User: What surface does this nanobody cover on its target, the bacterial UPF0235 protein MAA8898_03561?

Target: MTLPDLSDLATPGTTFDVRVTPKAARNEIRRDATGLRVSVTTVPEGGKATAAVIKLLAKAIGVPKSRIDLVRGETSRDKVFRITD

Starting nanobody: QVQLQESGGGLVQAGGSLRLSCAAAGRIPSNYSMGWFRQAPGKEREFVGTMYLPSDYTYYADSVKGRFIISRDNAKNTVYLQMNSLKPEDTAVYYCAALSGLHISESYAEYWGQGTQVTVSS

Co-folded model of the target and the binder:
């Protein structure tokens, strides 16, 4: 699995939008002309999809999972994350 | 304090092109985005496109994808919106904004320009 280089988001305090697709055929991140999109095979219920998204983002950004907070969109496909100290 | 000023609006026939400029006075923080929004008469202001400054990555609303291109000139501290294949539905006041982070929602906009009118005749 090849993830895009998202290290440009790594600065502490940076917030960014993500469009999430749960129950996808594969885990992937796409960065294209319509935005930053994350697909996860995980179901959306119980926060499981969000946890899977954070795992992929952590790898692509190059930060530990503990430095990525969900700040908006807990129950929405349109989420906002923040990189913490 | 950052001040933003748009220019380049005007009247253009459908199918034509127009380039808007957004000149920034003052320093925009490096982890910000420069975005374009528009408001047609009687409608809510809507997202058009944004450029994330650290990497020049750009995102666009579905309605303009493939027709509009955001670029910048760092020497002039200016961001551009190249609008191609214009349609009457693109008629609006266009605003540039500086957003904290990589966002498409205007709720993250900290600085706004005054707006420039674009009118596309059929």
């Amino acid at each position: 699995m090849t993830l895009p280089d998202l290290s440009d988001l790594a600065t502490p305090g940076t917030t960014f939008d993500v469009r999430v697709t749960p129950k996808a055929a594969r885990n992937e991140i796409r960065r294209d002309a319509t935005g930053l999109r994350v697909s996860v095979t995980t179901v959306p219920e119980g926060g499981k999809a969000t946890a899977a998204v954070i795992k992929l983002l952590a790898k692509a950004i190059g930060v530990p999972k503990s430095r990525i907070d969900l700040v908006r969109g807990e129950t929405s496909r349109d989420k906002v994350f923040r990189i913490t100290d | 304090q950052v001040q933003l000023q748009e220019s380049g609006g005007g009247l253009v026939q459908a199918g034509g092109s127009l380039r808007l400029s957004c000149a920034a006075a003052g320093r925009i923080p490096s982890n910000y985005s420069m975005g374009w929004f528009r408001q047609a008469p009687g409608k809510e202001r809507e997202f058009v496109g944004t450029m994330y400054l650290p990497s020049d990555y750009t995102y666009y609303a579905d309605s303009v994808k493939g027709r509009f291109i955001i670029s910048r000139d760092n020497a002039k501290n200016t961001v551009y919106l190249q609008m191609n294949s214009l349609k009457p539905e693109d008629t609006a006041v266009y605003y540039c904004a500086a957003l904290s982070g990589l966002h498409i929602s205007e709720s993250y906009a900290e600085y706004w320009g005054q707006g420039t009118q674009v009118t596309v005749s059929s």

Advisor: It covers several strands, a loop and a short helix. Its CDR3 runs along the target's T15 to D17, making backbone hydrogen bonds. Its CDR2 meets the target's helical D8 and L9 and the stretch from R31 to G35. Numbering is sequential along each chain, not an antibody scheme. All structures and binding outcomes here are computed, and none is measured.

User: What happens with L to Y at position 102 and S to E at 107?

Advisor: Predicted affinity rises, and both CDR3 mutations are kept. Like leucine, Y102 rests against the target's L9 and F16, but it also hydrogen-bonds to R31 and loses the backbone bond to D17. The binder's S107 only grazes the target's R72, whereas E107 forms a salt bridge with it. That charge pairing may help, though the mutations aren't separated.

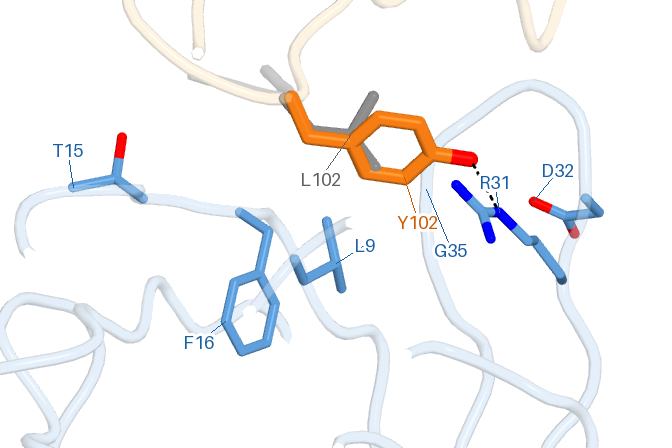
L to Y at 102 near the target's L9, F16 and R31, with the old side chain gray, the new one orange and target residues blue. Throughout, dashed lines are the polar contacts of just the one model drawn; only those that persist from model to model count as bonds in the text.

User: And S to T at 55 with Y to A at 59, in CDR2?

Advisor: Predicted binding is greatly reduced, with no reliable placement of the nanobody. In the best design so far, S55 hydrogen-bonds to the target's D8 and Y59 lies against its A33. Threonine may crowd the first site, or alanine may leave the second empty.

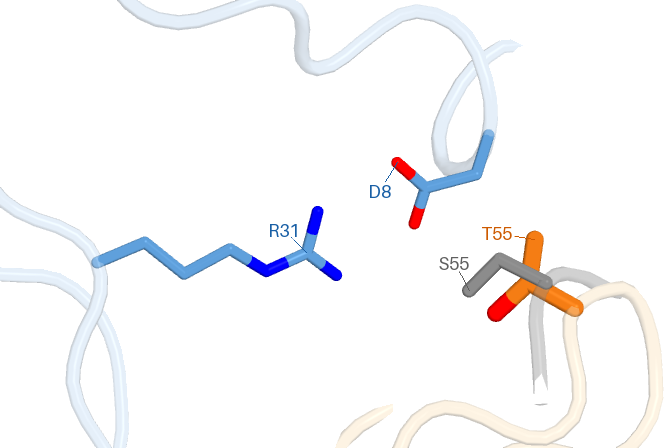
S to T at 55, with the target's D8 and R31.

User: What about Y to L at both 59 and 108?

Advisor: This is predicted to be very harmful, and the binding mode becomes uncertain. Leucine lacks both the flat ring that Y59 sets against the target's A33 and the hydroxyl available to CDR3's Y108, which hydrogen-bonds to the target's R72.

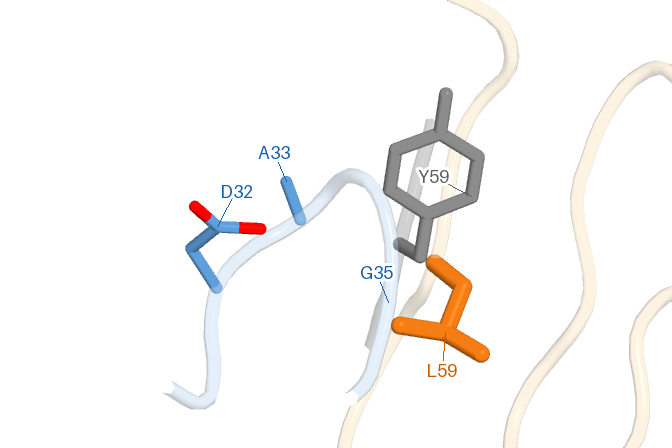
Y to L at 59, with the target's D32, A33 and G35.

User: How about Y to V at 52 and G to H at 101?

Advisor: Predicted affinity falls sharply, and no trustworthy complex emerges. CDR2's Y52 covers the target's D8 and L9 and hydrogen-bonds to D8's backbone, probably beyond valine's reach. CDR3's G101 skims the target's T15, where histidine may not fit.

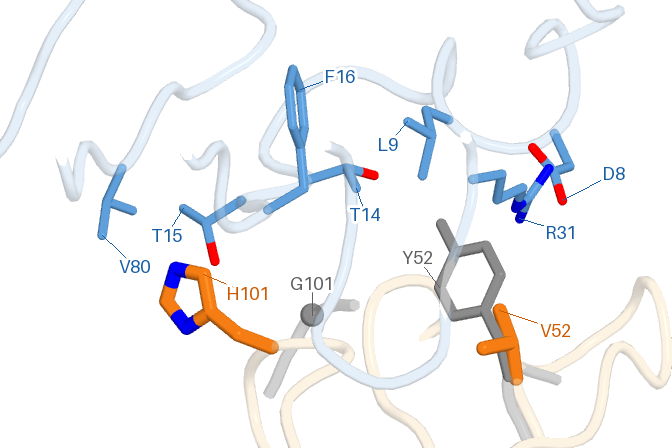
Y to V at 52 and G to H at 101, laid onto the earlier pose near the target's D8, L9 and T15.

User: What about Y back to L at 102, with I to R at 104?

Advisor: The predicted effect is strongly positive, making this the best design so far. L102 gives up the target's R31 but regains the backbone bond to D17. Where I104 merely leans on the target's T34, R104 hydrogen-bonds to T34's backbone, and its own backbone bonds to D17. The binder's framework K65 also settles against the target's A33 and T34. Fuller strand pairing and arginine's long polar reach could both contribute.

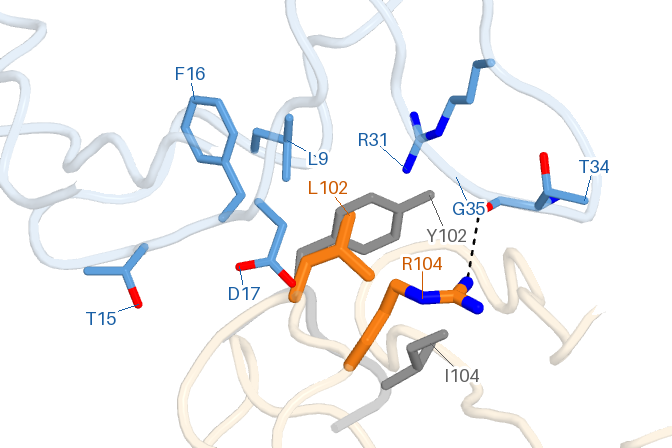
Y to L at 102 and I to R at 104, with the target's F16, D17 and T34.

User: Then Y to F at 59 with Y to L at 108?

Advisor: This mutant is expected to reduce affinity greatly. F59 lies along the target's A33 to G35 but lacks tyrosine's hydrogen bond to R31. L108 contacts the target's V80, which Y108 only brushes. The binder's R104 gains a salt bridge with the target's D17, but its H103 loses hydrogen bonds to D17 and T15's backbone. Those lost polar contacts may explain the drop.

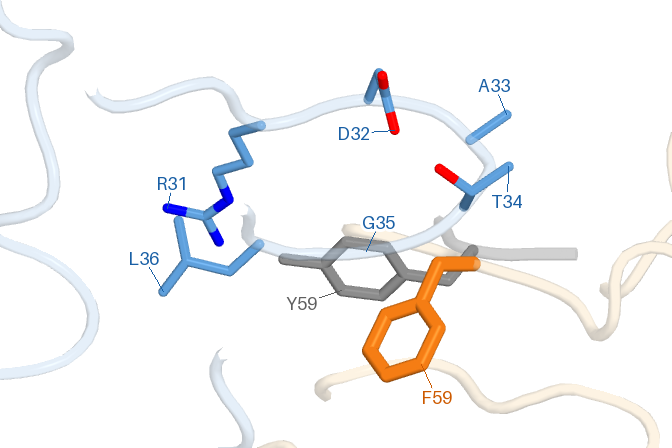
Y to F at 59, with the target's R31 and A33 to G35.

User: And Y to S at 57 with Y to R at 108?

Advisor: Predicted binding is much reduced, leaving no dependable pose. CDR2's Y57 lies over the target's R31 and D32 and hydrogen-bonds to D32's backbone, a span serine is unlikely to cover. R108 could also repel the target's nearby R72.

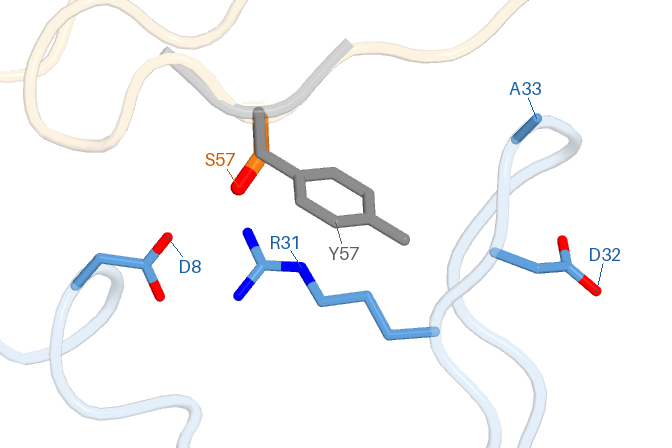
Y to S at 57, laid onto the earlier pose beside the target's R31 and D32.

User: What does Y to T at 52 do with Y to P at 108?

Advisor: The predicted effect is strongly negative, and the docking is uncertain. Threonine removes the ring covering the target's D8 and L9. The binder's Y108 makes little contact here, but proline could distort CDR3.

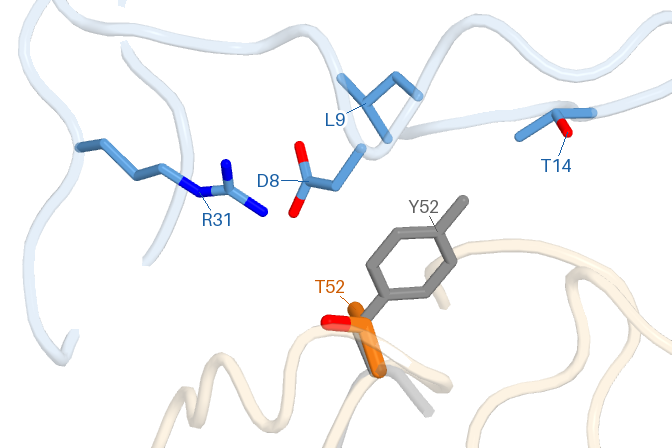
Y to T at 52, laid onto the earlier pose beside the target's D8 and L9.

User: How do S to G at 55 and Y to F at 108 fare?

Advisor: Predicted affinity falls, though less steeply. G55 loses serine's hydrogen bond to the target's D8 and makes no lasting contact. F108 sits more firmly than tyrosine against the target's R72 and V80, so the missing serine is the likelier cause.

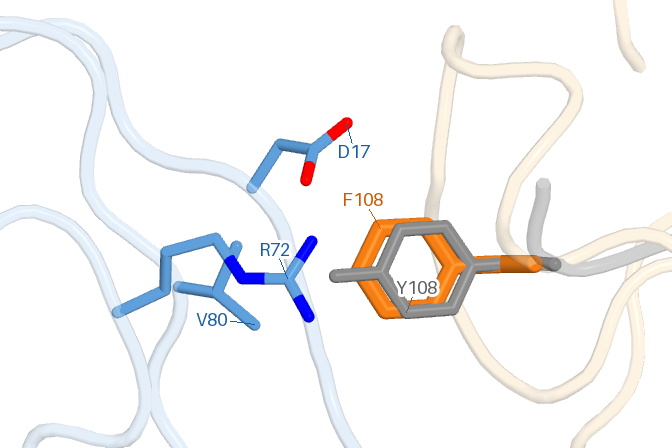
Y to F at 108, with the target's D17, R72 and V80.

User: What about Y to F at 52 and D to G at 56?

Advisor: These are predicted to be helpful, and both carry forward. F52 gives up the hydrogen bond to the target's D8 backbone but still covers D8 and L9, and now reaches T14. The ring therefore seems to matter more than the hydroxyl. Neither residue at binder position 56 holds a target contact, though glycine might ease the CDR2 turn or remove repulsion from the target's D8.

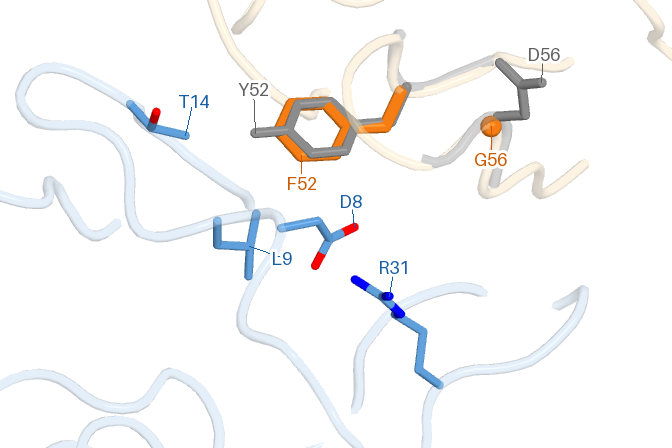
Y to F at 52 and D to G at 56, with the target's D8, L9 and T14.

User: And F to K at 52 with L to I at 102?

Advisor: Predicted binding is heavily reduced, with no convincing arrangement. Lysine replaces the ring against the target's D8, L9 and T14 with a flexible, charged chain, plausibly a poor match for L9. Isoleucine might also disturb L102's fit against the target's L9 and F16.

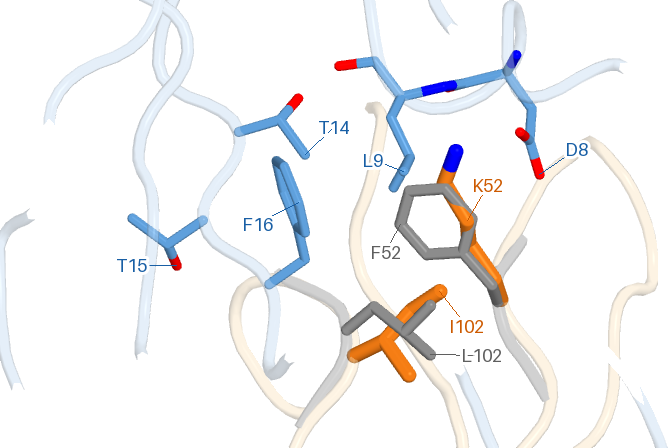
F to K at 52 and L to I at 102, laid onto the earlier pose near the target's L9 and F16.

User: What does G to Y at 101 do alone?

Advisor: It is predicted to be very harmful, and the nanobody finds no reliable position. Although G101 hardly contacts the target's T15, its neighbors hydrogen-bond to that strand. The loop probably needs glycine's small size or backbone freedom, which would fit the histidine mutant too.

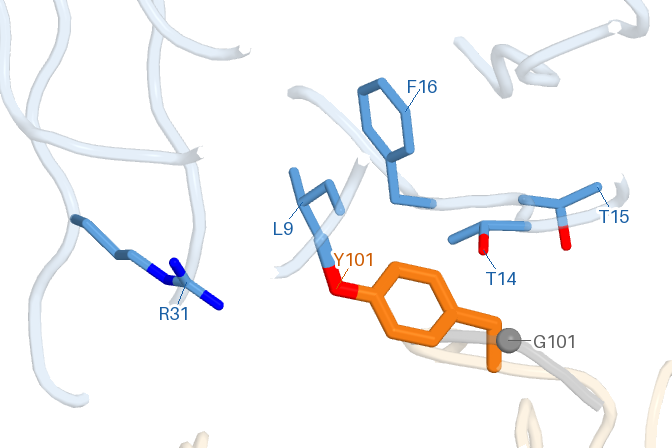
G to Y at 101, with the target's T14, T15 and F16.

User: How about S to N at 55 and Y to A at 59?

Advisor: Predicted affinity drops a long way. N55 keeps serine's hydrogen bond to the target's D8, but A59 only grazes the A33 to G35 stretch that tyrosine covers. That points to the lost ring, without isolating it.

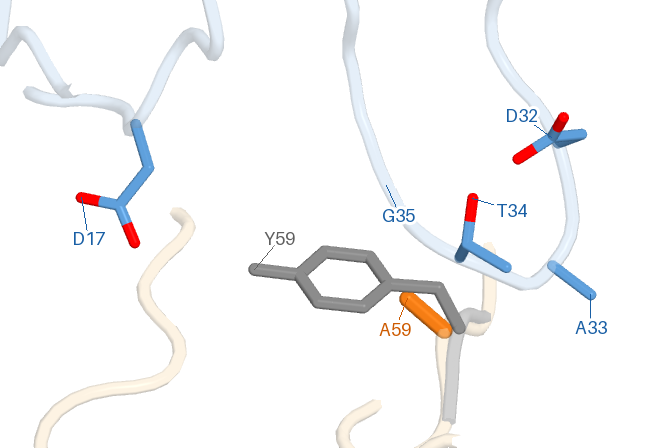
Y to A at 59, with the target's D32 to G35.

User: And S to M at 100 with Y to S at 108?

Advisor: The pair is expected to reduce affinity severely, and the modelled complex is unreliable. S100 bonds through its backbone to the target's T15, and methionine's bulk may upset that close approach. S108 is probably too short for tyrosine's hydrogen bond to the target's R72, which appears in some models.

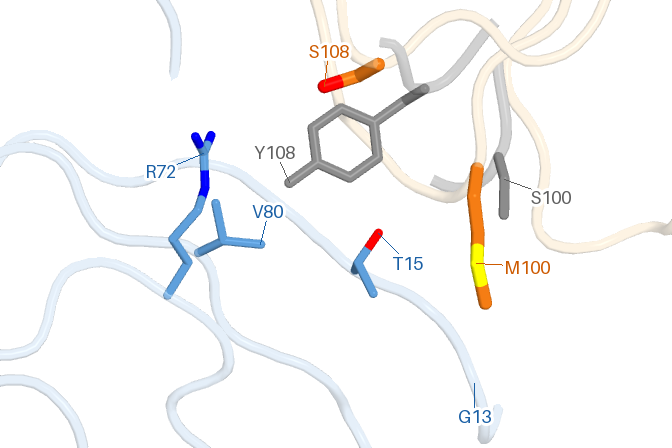
S to M at 100 and Y to S at 108, with the target's T15, R72 and V80.

User: What about just L to V at 102?

Advisor: Predicted binding is improved, giving a new best design so far. V102 lets go of the target's L9 but keeps F16 and the backbone bonds to T15 and D17. The binder's N31 gains contact with the target's T11, and its Y57 bonds to the target's R31 backbone. Valine favors strand conformations, which may suit this pairing.

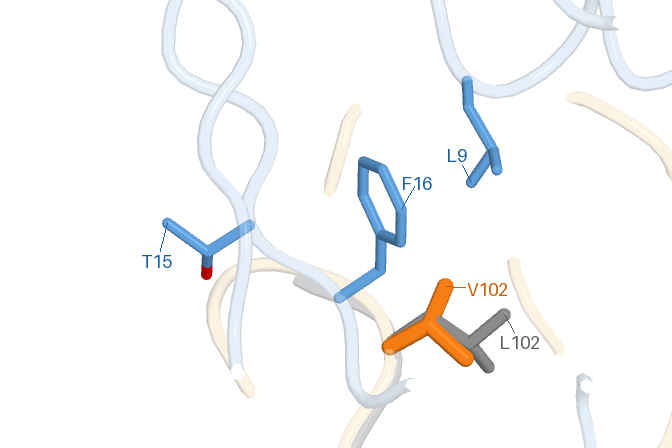
L to V at 102, with the target's L9, T15 and F16.

User: Then Y to A at 59 with Y to T at 108?

Advisor: The predicted effect is large and negative. A59 loses tyrosine's hydrogen bond to the target's R31 and its contact with G35, while T108 loses even light contact with R72 and V80. The binder's Y57 also rearranges, suggesting that Y59 helps position it.

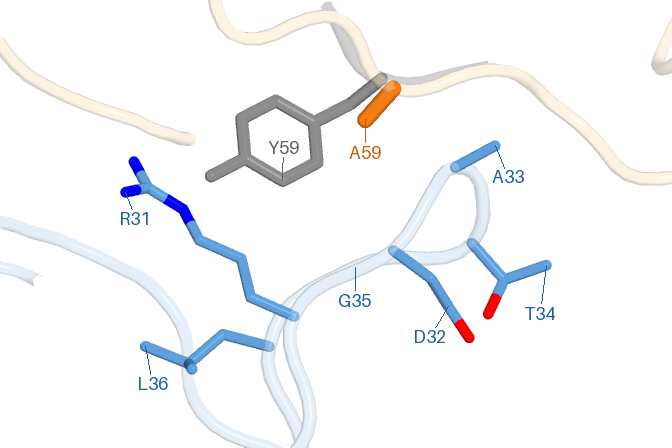
Y to A at 59, with the target's R31 to L36.

User: And S to Y at 55 with Y to W at 59?

Advisor: Predicted affinity falls markedly. Y55 still touches the target's D8 but hydrogen-bonds to S7 instead. W59 contacts the target's D17, A33 and G35 but loses the bond to R31. Extra bulk apparently doesn't replace the original polar contacts.

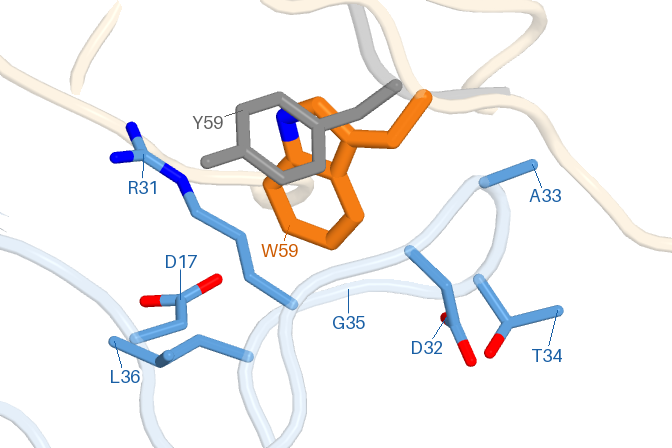
Y to W at 59, with the target's D17, R31, A33 and G35.

User: Which design is best overall?

Advisor: The one with F52, G56, V102, R104 and E107. Its predicted binding is greatly improved over the start, and its interface is confidently modelled.

Final nanobody: QVQLQESGGGLVQAGGSLRLSCAAAGRIPSNYSMGWFRQAPGKEREFVGTMFLPSGYTYYADSVKGRFIISRDNAKNTVYLQMNSLKPEDTAVYYCAALSGVHRSEEYAEYWGQGTQVTVSS

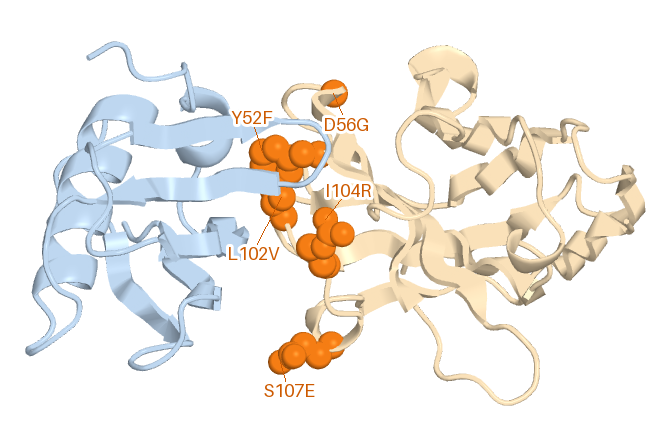
The whole final complex, with the target pale blue, the binder pale orange and side chains differing from the start as orange spheres.

User: So what does this target want from a binder?

Advisor: The predictions favor a CDR3 paired with the target's T15 to D17: S100, a glycine at 101, a compact hydrophobic valine at 102 against the target's F16, and H103 for hydrogen bonds. Beside these, R104 reaches the target's T34 backbone and E107 pairs with its R72.

In CDR2, they favor an aromatic ring at 52 over the target's D8 and L9, a small hydrogen-bonding serine at 55 for D8, and tyrosines at 57 and 59 along the target's R31 to G35.

They disfavor bulk at 101 most directly. Losing the ring at 52 or 57, or replacing S55, Y59, S100 or Y108, also looks best avoided, though each of those mutations comes paired with another.